# Side-chain substitutions in a minibinder against a viral capsid protein

A leucine on one strand of the target, a viral capsid protein, sits in a nonpolar patch facing the first helix of a 94-residue minibinder. All structures and effects reported here come from computation, not measurement.

Target sequence: MANTILRFVNQRGIPCIEDTGVTLTTTAATFSFNRHPFVGDNFSGLILVKITSTFTAPTTAVNVQFVTTGVSNSTQTVYEDDTTTAVTTATWPGPGIYLAMYDRESDKLVLLTGIA

Starting binder: HLTLEEYQHYILNFLASLAQENMNTKEIERFFKRLFKEVDRIVKEYRRKIAGAGPEEERRLVAEFVKKVVPHGEKRLNERGYDGGAFRRYILNQ

Structure prediction before any mutation:
Amino acid sequence: MANTILRFVNQRGIPCIEDTGVTLTTTAATFSFNRHPFVGDNFSGLILVKITSTFTAPTTAVNVQFVTTGVSNSTQTVYEDDTTTAVTTATWPGPGIYLAMYDRESDKLVLLTGIA
Amino acid sequence: HLTLEEYQHYILNFLASLAQENMNTKEIERFFKRLFKEVDRIVKEYRRKIAGAGPEEERRLVAEFVKKVVPHGEKRLNERGYDGGAFRRYILNQ
């Protein structure tokens, strides 16, 4: 399979989204993202997520969520790579680039890197 | 010249694109997730070294990072039957 990387990189590549901010409430820490052409309605596959915003960890841990402005079904619970353990403010590793898998049928975003 | 973060982006994009083409859950779980974590460990090492460094030292450390991560990824890909040379050429041509 020659030039596999050129096919992805030159045409579409793996989408990379960058947060625009984070809102911490008593129920969630929610990172906001601008719309990306490939991420939103019916996206399924791998993405890169760049996190630049920080929050002060609350005493009571809450889930980490992502939201994409202007995209239907845009709020996603973030999971560890076991696909069942929610990432919380207690386990959140902070700013960085994360590789993630979006499982469309379960409406989950699974972090494959960055968690301990 | 590229920053550590820019190199990380290109490295992860190449590796994730390769993993996605396979779309084989077992291959992703057995090989690619471990490779992603190995790369992440090297990135974290160099992020720490670069923190507090001036621009000249940062450039040296980024070059050192590339010299470490590229052969590592190439070897791991070749061992699993992927084209590690394509990975090396892609990263070094950035």

That leucine is target Leu48, flanked by Ile14, Cys16 and Ile97. The binder's second helix lies against target Leu99, Leu112, Thr113 and Asp81. Every substitution is in the binder, and each variant is compared with the working design, the best one so far.

## Asparagine 13 to leucine, threonine 25 to serine

This variant is predicted to bind the target better. Asn13 packs on target Leu48 and hydrogen-bonds to the Ile14 backbone, whereas Leu13 gives up that bond and packs on Arg12, Ile14 and Leu48. Position 25, in a loop, makes no lasting contact in either form. Added nonpolar packing is a plausible cause, though the substitutions are not tested separately. Both enter the working design.

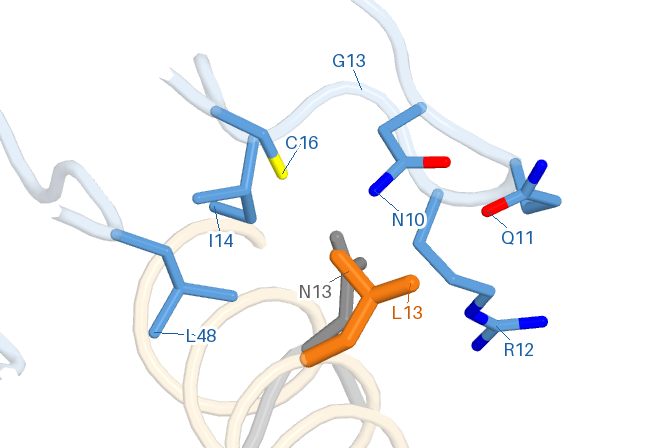
Asparagine 13 to leucine near target Arg12, Ile14 and Leu48, with the old side chain gray, the new one orange and target residues blue. Dashes in these pictures mark polar contacts in a single prediction; some don't hold up in repeat predictions, and the text doesn't count them.

## Phenylalanine 36 to leucine

Predicted binding, given this substitution, stays about level. Both side chains rest on target Leu99 and Leu112, suggesting that this patch does not require a ring. The binder shifts, and its Lys26 gains a salt bridge to target Glu105. The working design keeps Phe36.

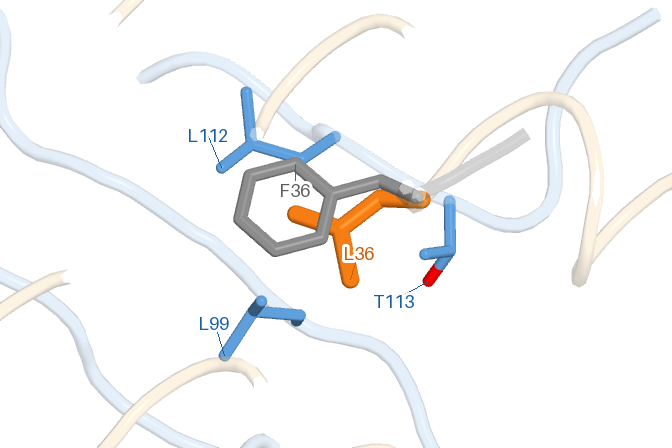
Phenylalanine 36 to leucine beside target Leu99, Leu112 and Thr113.

## Histidine 9 to serine, aspartate 40 to histidine

The prediction for this pair is that binding is sharply down. In the working design, His9 packs on target Cys16 and Ile97, while Asp40 lies against Thr113 and hydrogen-bonds to the Gly114 backbone. The variant cannot be placed reliably, so its contacts are unknown. Either substitution could be responsible, and neither is kept.

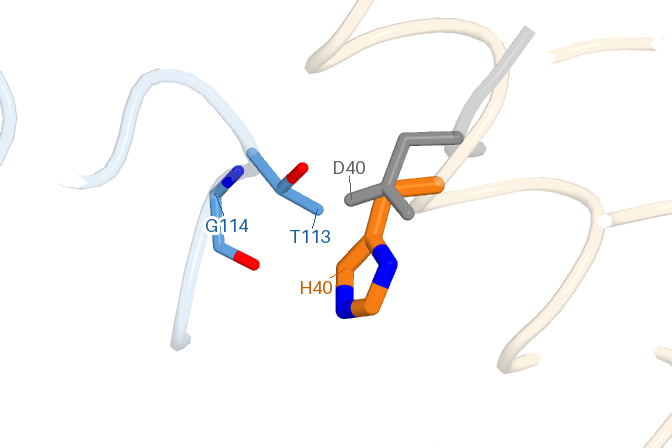
Aspartate 40 to histidine beside target Thr113 and Gly114.

## Leucine 12 to asparagine, phenylalanine 14 to leucine, aspartate 40 to glutamate

This form of the binder is expected to grip the target far less tightly. It has no dependable modelled position and is discarded. The original Leu12 covers target Leu48, and Phe14 rests on target Arg12. A polar amide may suit Leu48 poorly, and glutamate may overreach the backbone contact of Asp40, but these effects cannot be separated.

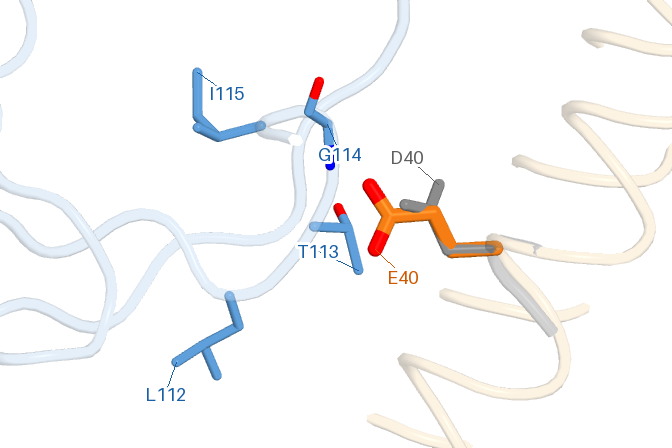
Aspartate 40 to glutamate, overlaid on the earlier design's pose, near target Thr113 and Gly114.

## Glutamate 5 to arginine, glutamine 20 to glutamate

Together, these substitutions push predicted binding steeply downward. Glu5 packs on target Ile97, whereas Arg5 hydrogen-bonds to the Pro95 backbone in a shifted complex. Glu20 stays against target Ile14 but loses the hydrogen bond of Gln20 to the Leu46 backbone, perhaps because a carboxylate cannot donate one. Binder Leu13 also leaves target Ile14. The pair is not adopted.

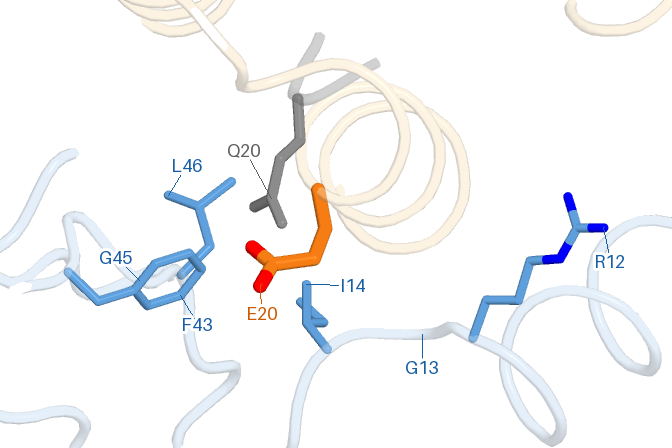
Glutamine 20 to glutamate near target Ile14, Gly45 and Leu46.

## Glutamate 5 to leucine, histidine 9 to leucine, leucine 13 to tryptophan

With these substitutions in the binder, computed affinity falls a long way. The original residues cover the target from Ile97 and Cys16 across to Leu48 and Ile14, and no trustworthy arrangement emerges for their replacements. Tryptophan may crowd this surface, or the lost charge may matter. The working design is unchanged.

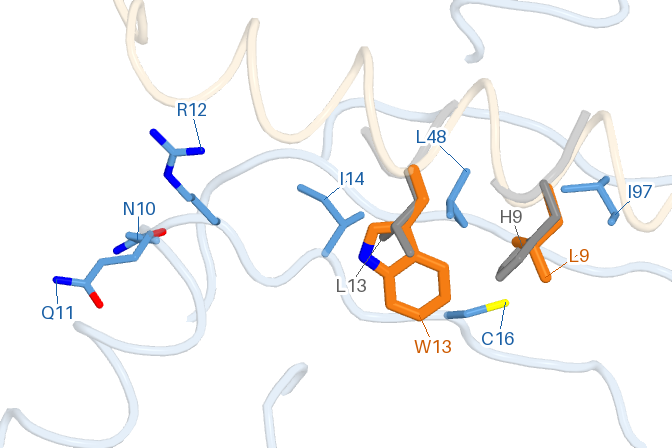
Leucine 13 to tryptophan and histidine 9 to leucine near target Ile14, Cys16, Leu48 and Ile97.

## Leucine 13 to glutamine

The glutamine variant is predicted to bind better. Leu13 offers only packing, while Gln13 packs on target Phe8 and Leu48 and restores the hydrogen bond to the Ile14 backbone. One methylene longer than the starting asparagine, it may combine the two roles more comfortably. The binder also shifts, pairing its Lys26 with target Glu105 and bringing its Glu29 near the like-charged target Asp103. Gln13 is carried forward.

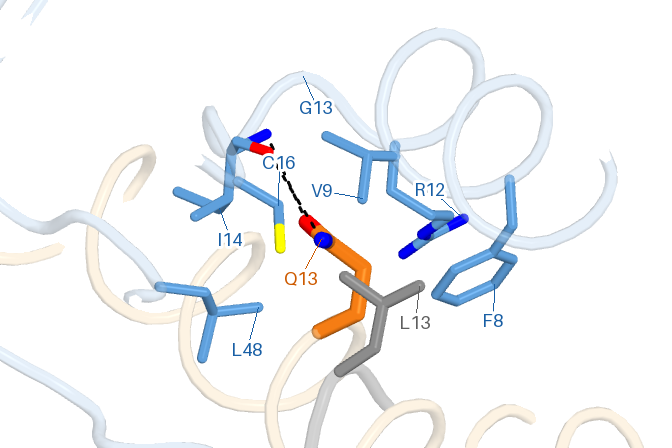
Leucine 13 to glutamine near target Phe8, Ile14 and Leu48.

## Histidine 9 to tyrosine, leucine 12 to phenylalanine, glutamine 13 to leucine

Modelled binding, given these substitutions, stays roughly level. Tyr9 keeps the contacts of His9 with target Ile5 and Cys16 but trades Ile97 for Leu48. Phe12 turns from target Leu48 to Thr113, and Leu13 lacks the backbone hydrogen bond. Binder Glu5 gains a salt bridge to target Lys50. Gains and losses may cancel, and the working design stands.

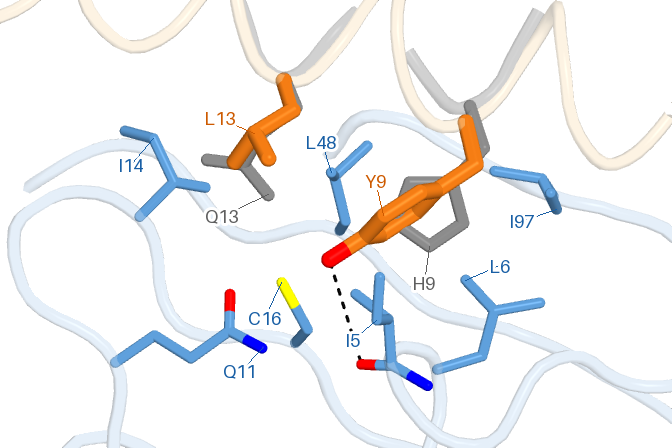
Histidine 9 to tyrosine and glutamine 13 to leucine near target Ile5, Ile14, Cys16 and Leu48.

## Histidine 9 to phenylalanine, arginine 47 to glutamine, proline 71 to alanine

The call for this variant is that predicted binding is up. His9 touches target Ile5, Cys16 and Ile97, whereas Phe9 settles on Cys16 and Leu48, nonpolar partners suited to its ring. Binder Lys44 gains a hydrogen bond to the target Gly114 backbone. Positions 47 and 71 have no steady target contact, but could act through the binder's fold, so the gain cannot be assigned to Phe9 alone. All three join the working design.

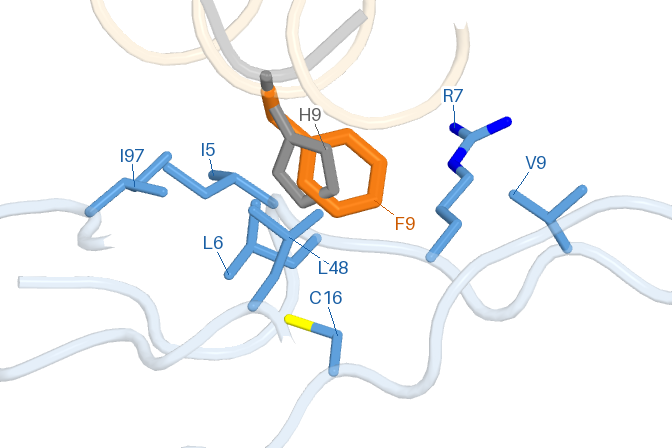
Histidine 9 to phenylalanine near target Cys16, Leu48 and Ile97.

## Methionine 23 to arginine, glutamate 29 to phenylalanine, lysine 37 to glutamate

This form is expected to hold the target much less tightly. Position 23 only grazes the target either way. Phe29 replaces a like-charge approach to target Asp103 with packing on Leu46, Met101 and Leu112. However, Glu37 turns the salt bridge of Lys37 with target Asp81 into a likely repulsion, and binder Ala16, Lys33 and Phe36 each lose packing. Any benefit from Phe29 appears to be outweighed, and the variant is dropped.

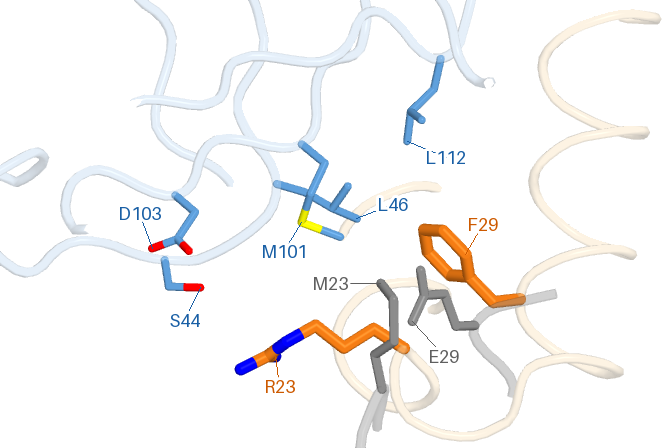
Glutamate 29 to phenylalanine and methionine 23 to arginine near target Leu46, Met101, Asp103 and Leu112.

## Glutamate 5 to arginine

On its own, this substitution drives predicted binding far downward. Glu5 now both pairs with target Lys50 and packs on Ile97, while Arg5 merely brushes Pro95, Gly96 and Ile97 as the binder shifts. A positive charge in place of the partner of Lys50 probably explains the loss, and may have contributed when combined with Glu20. Glu5 stays.

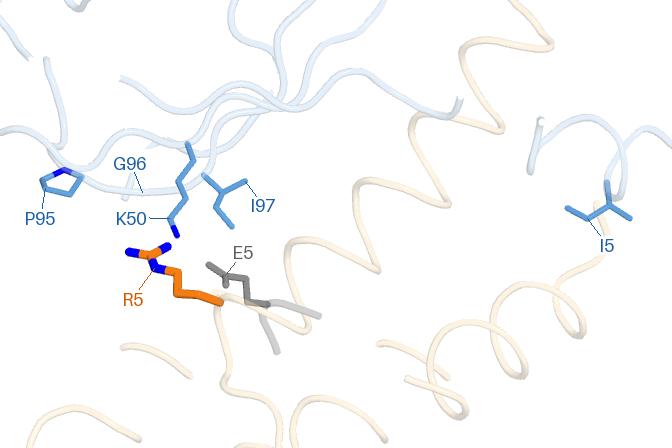
Glutamate 5 to arginine near target Lys50, Pro95 and Ile97.

## Glutamate 5 to arginine, leucine 12 to arginine, glutamate 29 to lysine

With this set in the binder, predicted affinity falls steeply. No reliable complex is obtained. The substitutions remove the partner of target Lys50 and put a charge where Leu12 covers target Leu48, although Lys29 might complement target Asp103. Arg5 is already costly alone, so little can be inferred about the others. None is retained.

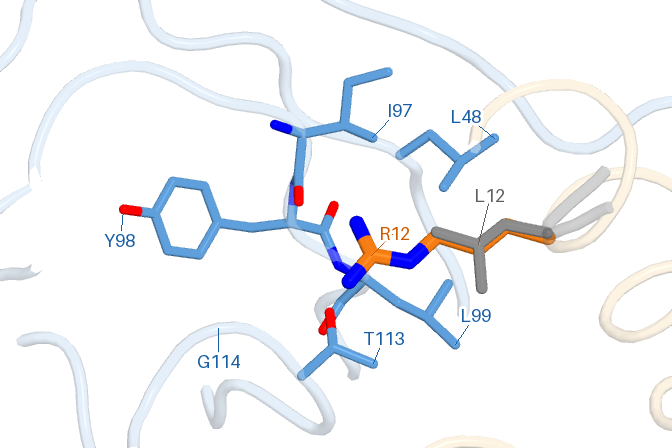
Leucine 12 to arginine, overlaid on the earlier design's pose, near target Leu48, Ile97 and Leu99.

## Glutamate 5 to arginine, glutamine 13 to alanine

This variant is predicted to bind far worse. Arg5 reaches target Ile97 and the Pro95 backbone, but the Lys50 salt bridge is gone. Ala13 hardly reaches target Val9, Ile14 and Leu48, and lacks the hydrogen bond of Gln13. Its own cost is uncertain alongside Arg5, and both are set aside.

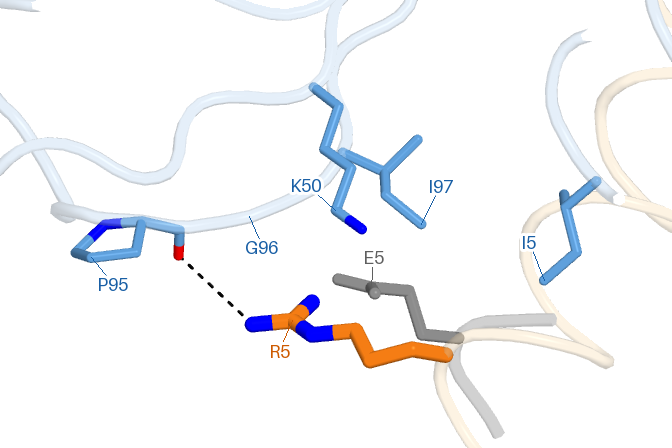
Glutamate 5 to arginine beside target Lys50, Pro95, Gly96 and Ile97.

## Phenylalanine 9 to aspartate

Computed binding, given this substitution, drops. Asp9 touches target Ile97 but abandons Cys16 and Leu48, which Phe9 covers. This single change suggests that the patch prefers a nonpolar ring to a small charged group. Phe9 remains.

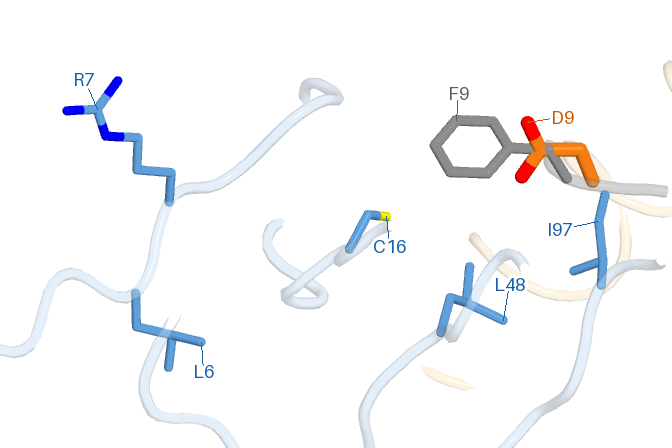
Phenylalanine 9 to aspartate near target Cys16, Leu48 and Ile97.

## Alanine 19 to glutamine, lysine 37 to leucine

The prediction here is that binding is far down. Position 19 only skims target Leu46 in both forms. Leu37 cannot pair with target Asp81 and scarcely meets Leu112, while binder Ala16, Lys33 and Phe36 again lose packing. The same pattern with Glu37 points to the missing lysine, although neither variant isolates it. The pair is rejected.

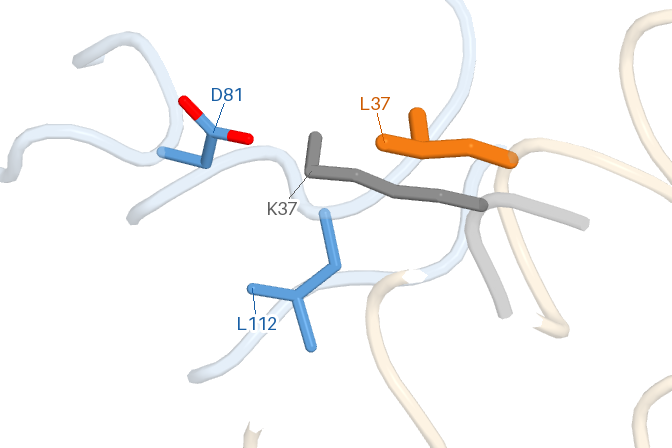
Lysine 37 to leucine near target Asp81 and Leu112.

## Aspartate 40 to asparagine

The asparagine form is expected to grip the target less tightly. Asn40 still lies against target Thr113, but its hydrogen bond moves from the Gly114 backbone to that of Thr113. Binder Lys44 also loses its bond to target Gly114, and new contacts from binder Gln8 and Leu12 evidently do not compensate. The short carboxylate may fit this loop best, so Asp40 is kept.

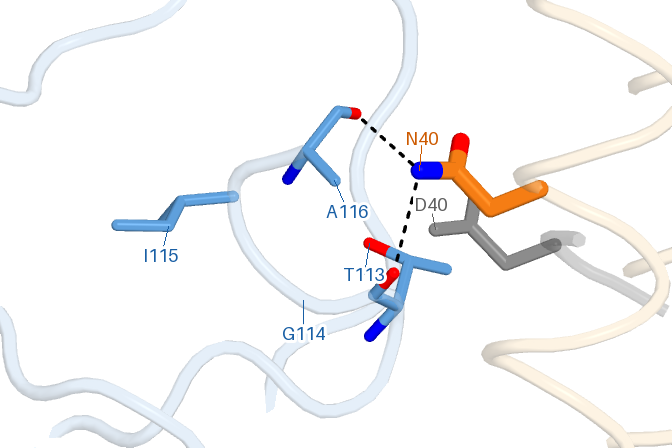
Aspartate 40 to asparagine beside target Thr113 and Gly114.

## The resulting design

The best design overall carries Phe9, Gln13, Ser25, Gln47 and Ala71. It is predicted to bind far better than the starting binder, and its interface is modelled with confidence.

Final binder: HLTLEEYQFYILQFLASLAQENMNSKEIERFFKRLFKEVDRIVKEYQRKIAGAGPEEERRLVAEFVKKVVAHGEKRLNERGYDGGAFRRYILNQ

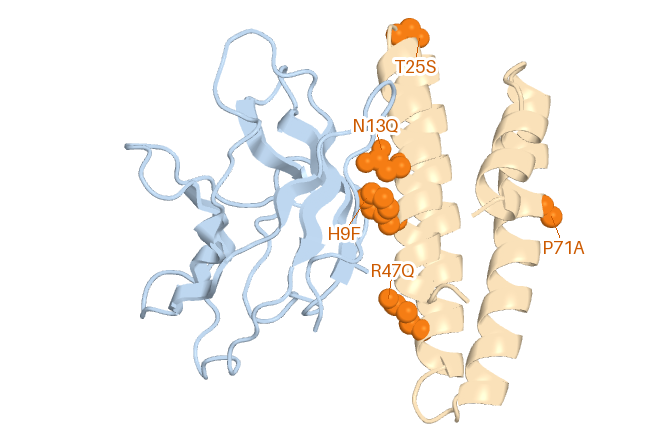
The whole final complex, with the target pale blue, the binder pale orange and side chains that differ from the start as orange spheres.

## What the target wants from a binder

On the binder's first helix, the predictions favor an acid at position 5 for target Lys50, with Phe9 and Leu12 covering the patch around target Leu48. At position 13 they favor glutamine, which both packs and hydrogen-bonds to the target Ile14 backbone. Binder Ala16 and Gln20 extend the packing toward target Leu99 and Leu46.

On the second helix, they favor phenylalanine or leucine at position 36 for target Leu99 and Leu112, aspartate at 40 for the Gly114 backbone, and probably lysine at 37 for Asp81.

The clearest substitutions to avoid are arginine at 5, aspartate at 9 and asparagine at 40. Polar residues at 12, tryptophan or alanine at 13, glutamate at 20 and the loss of Lys37 also appear unfavorable, but only on evidence from combined substitutions.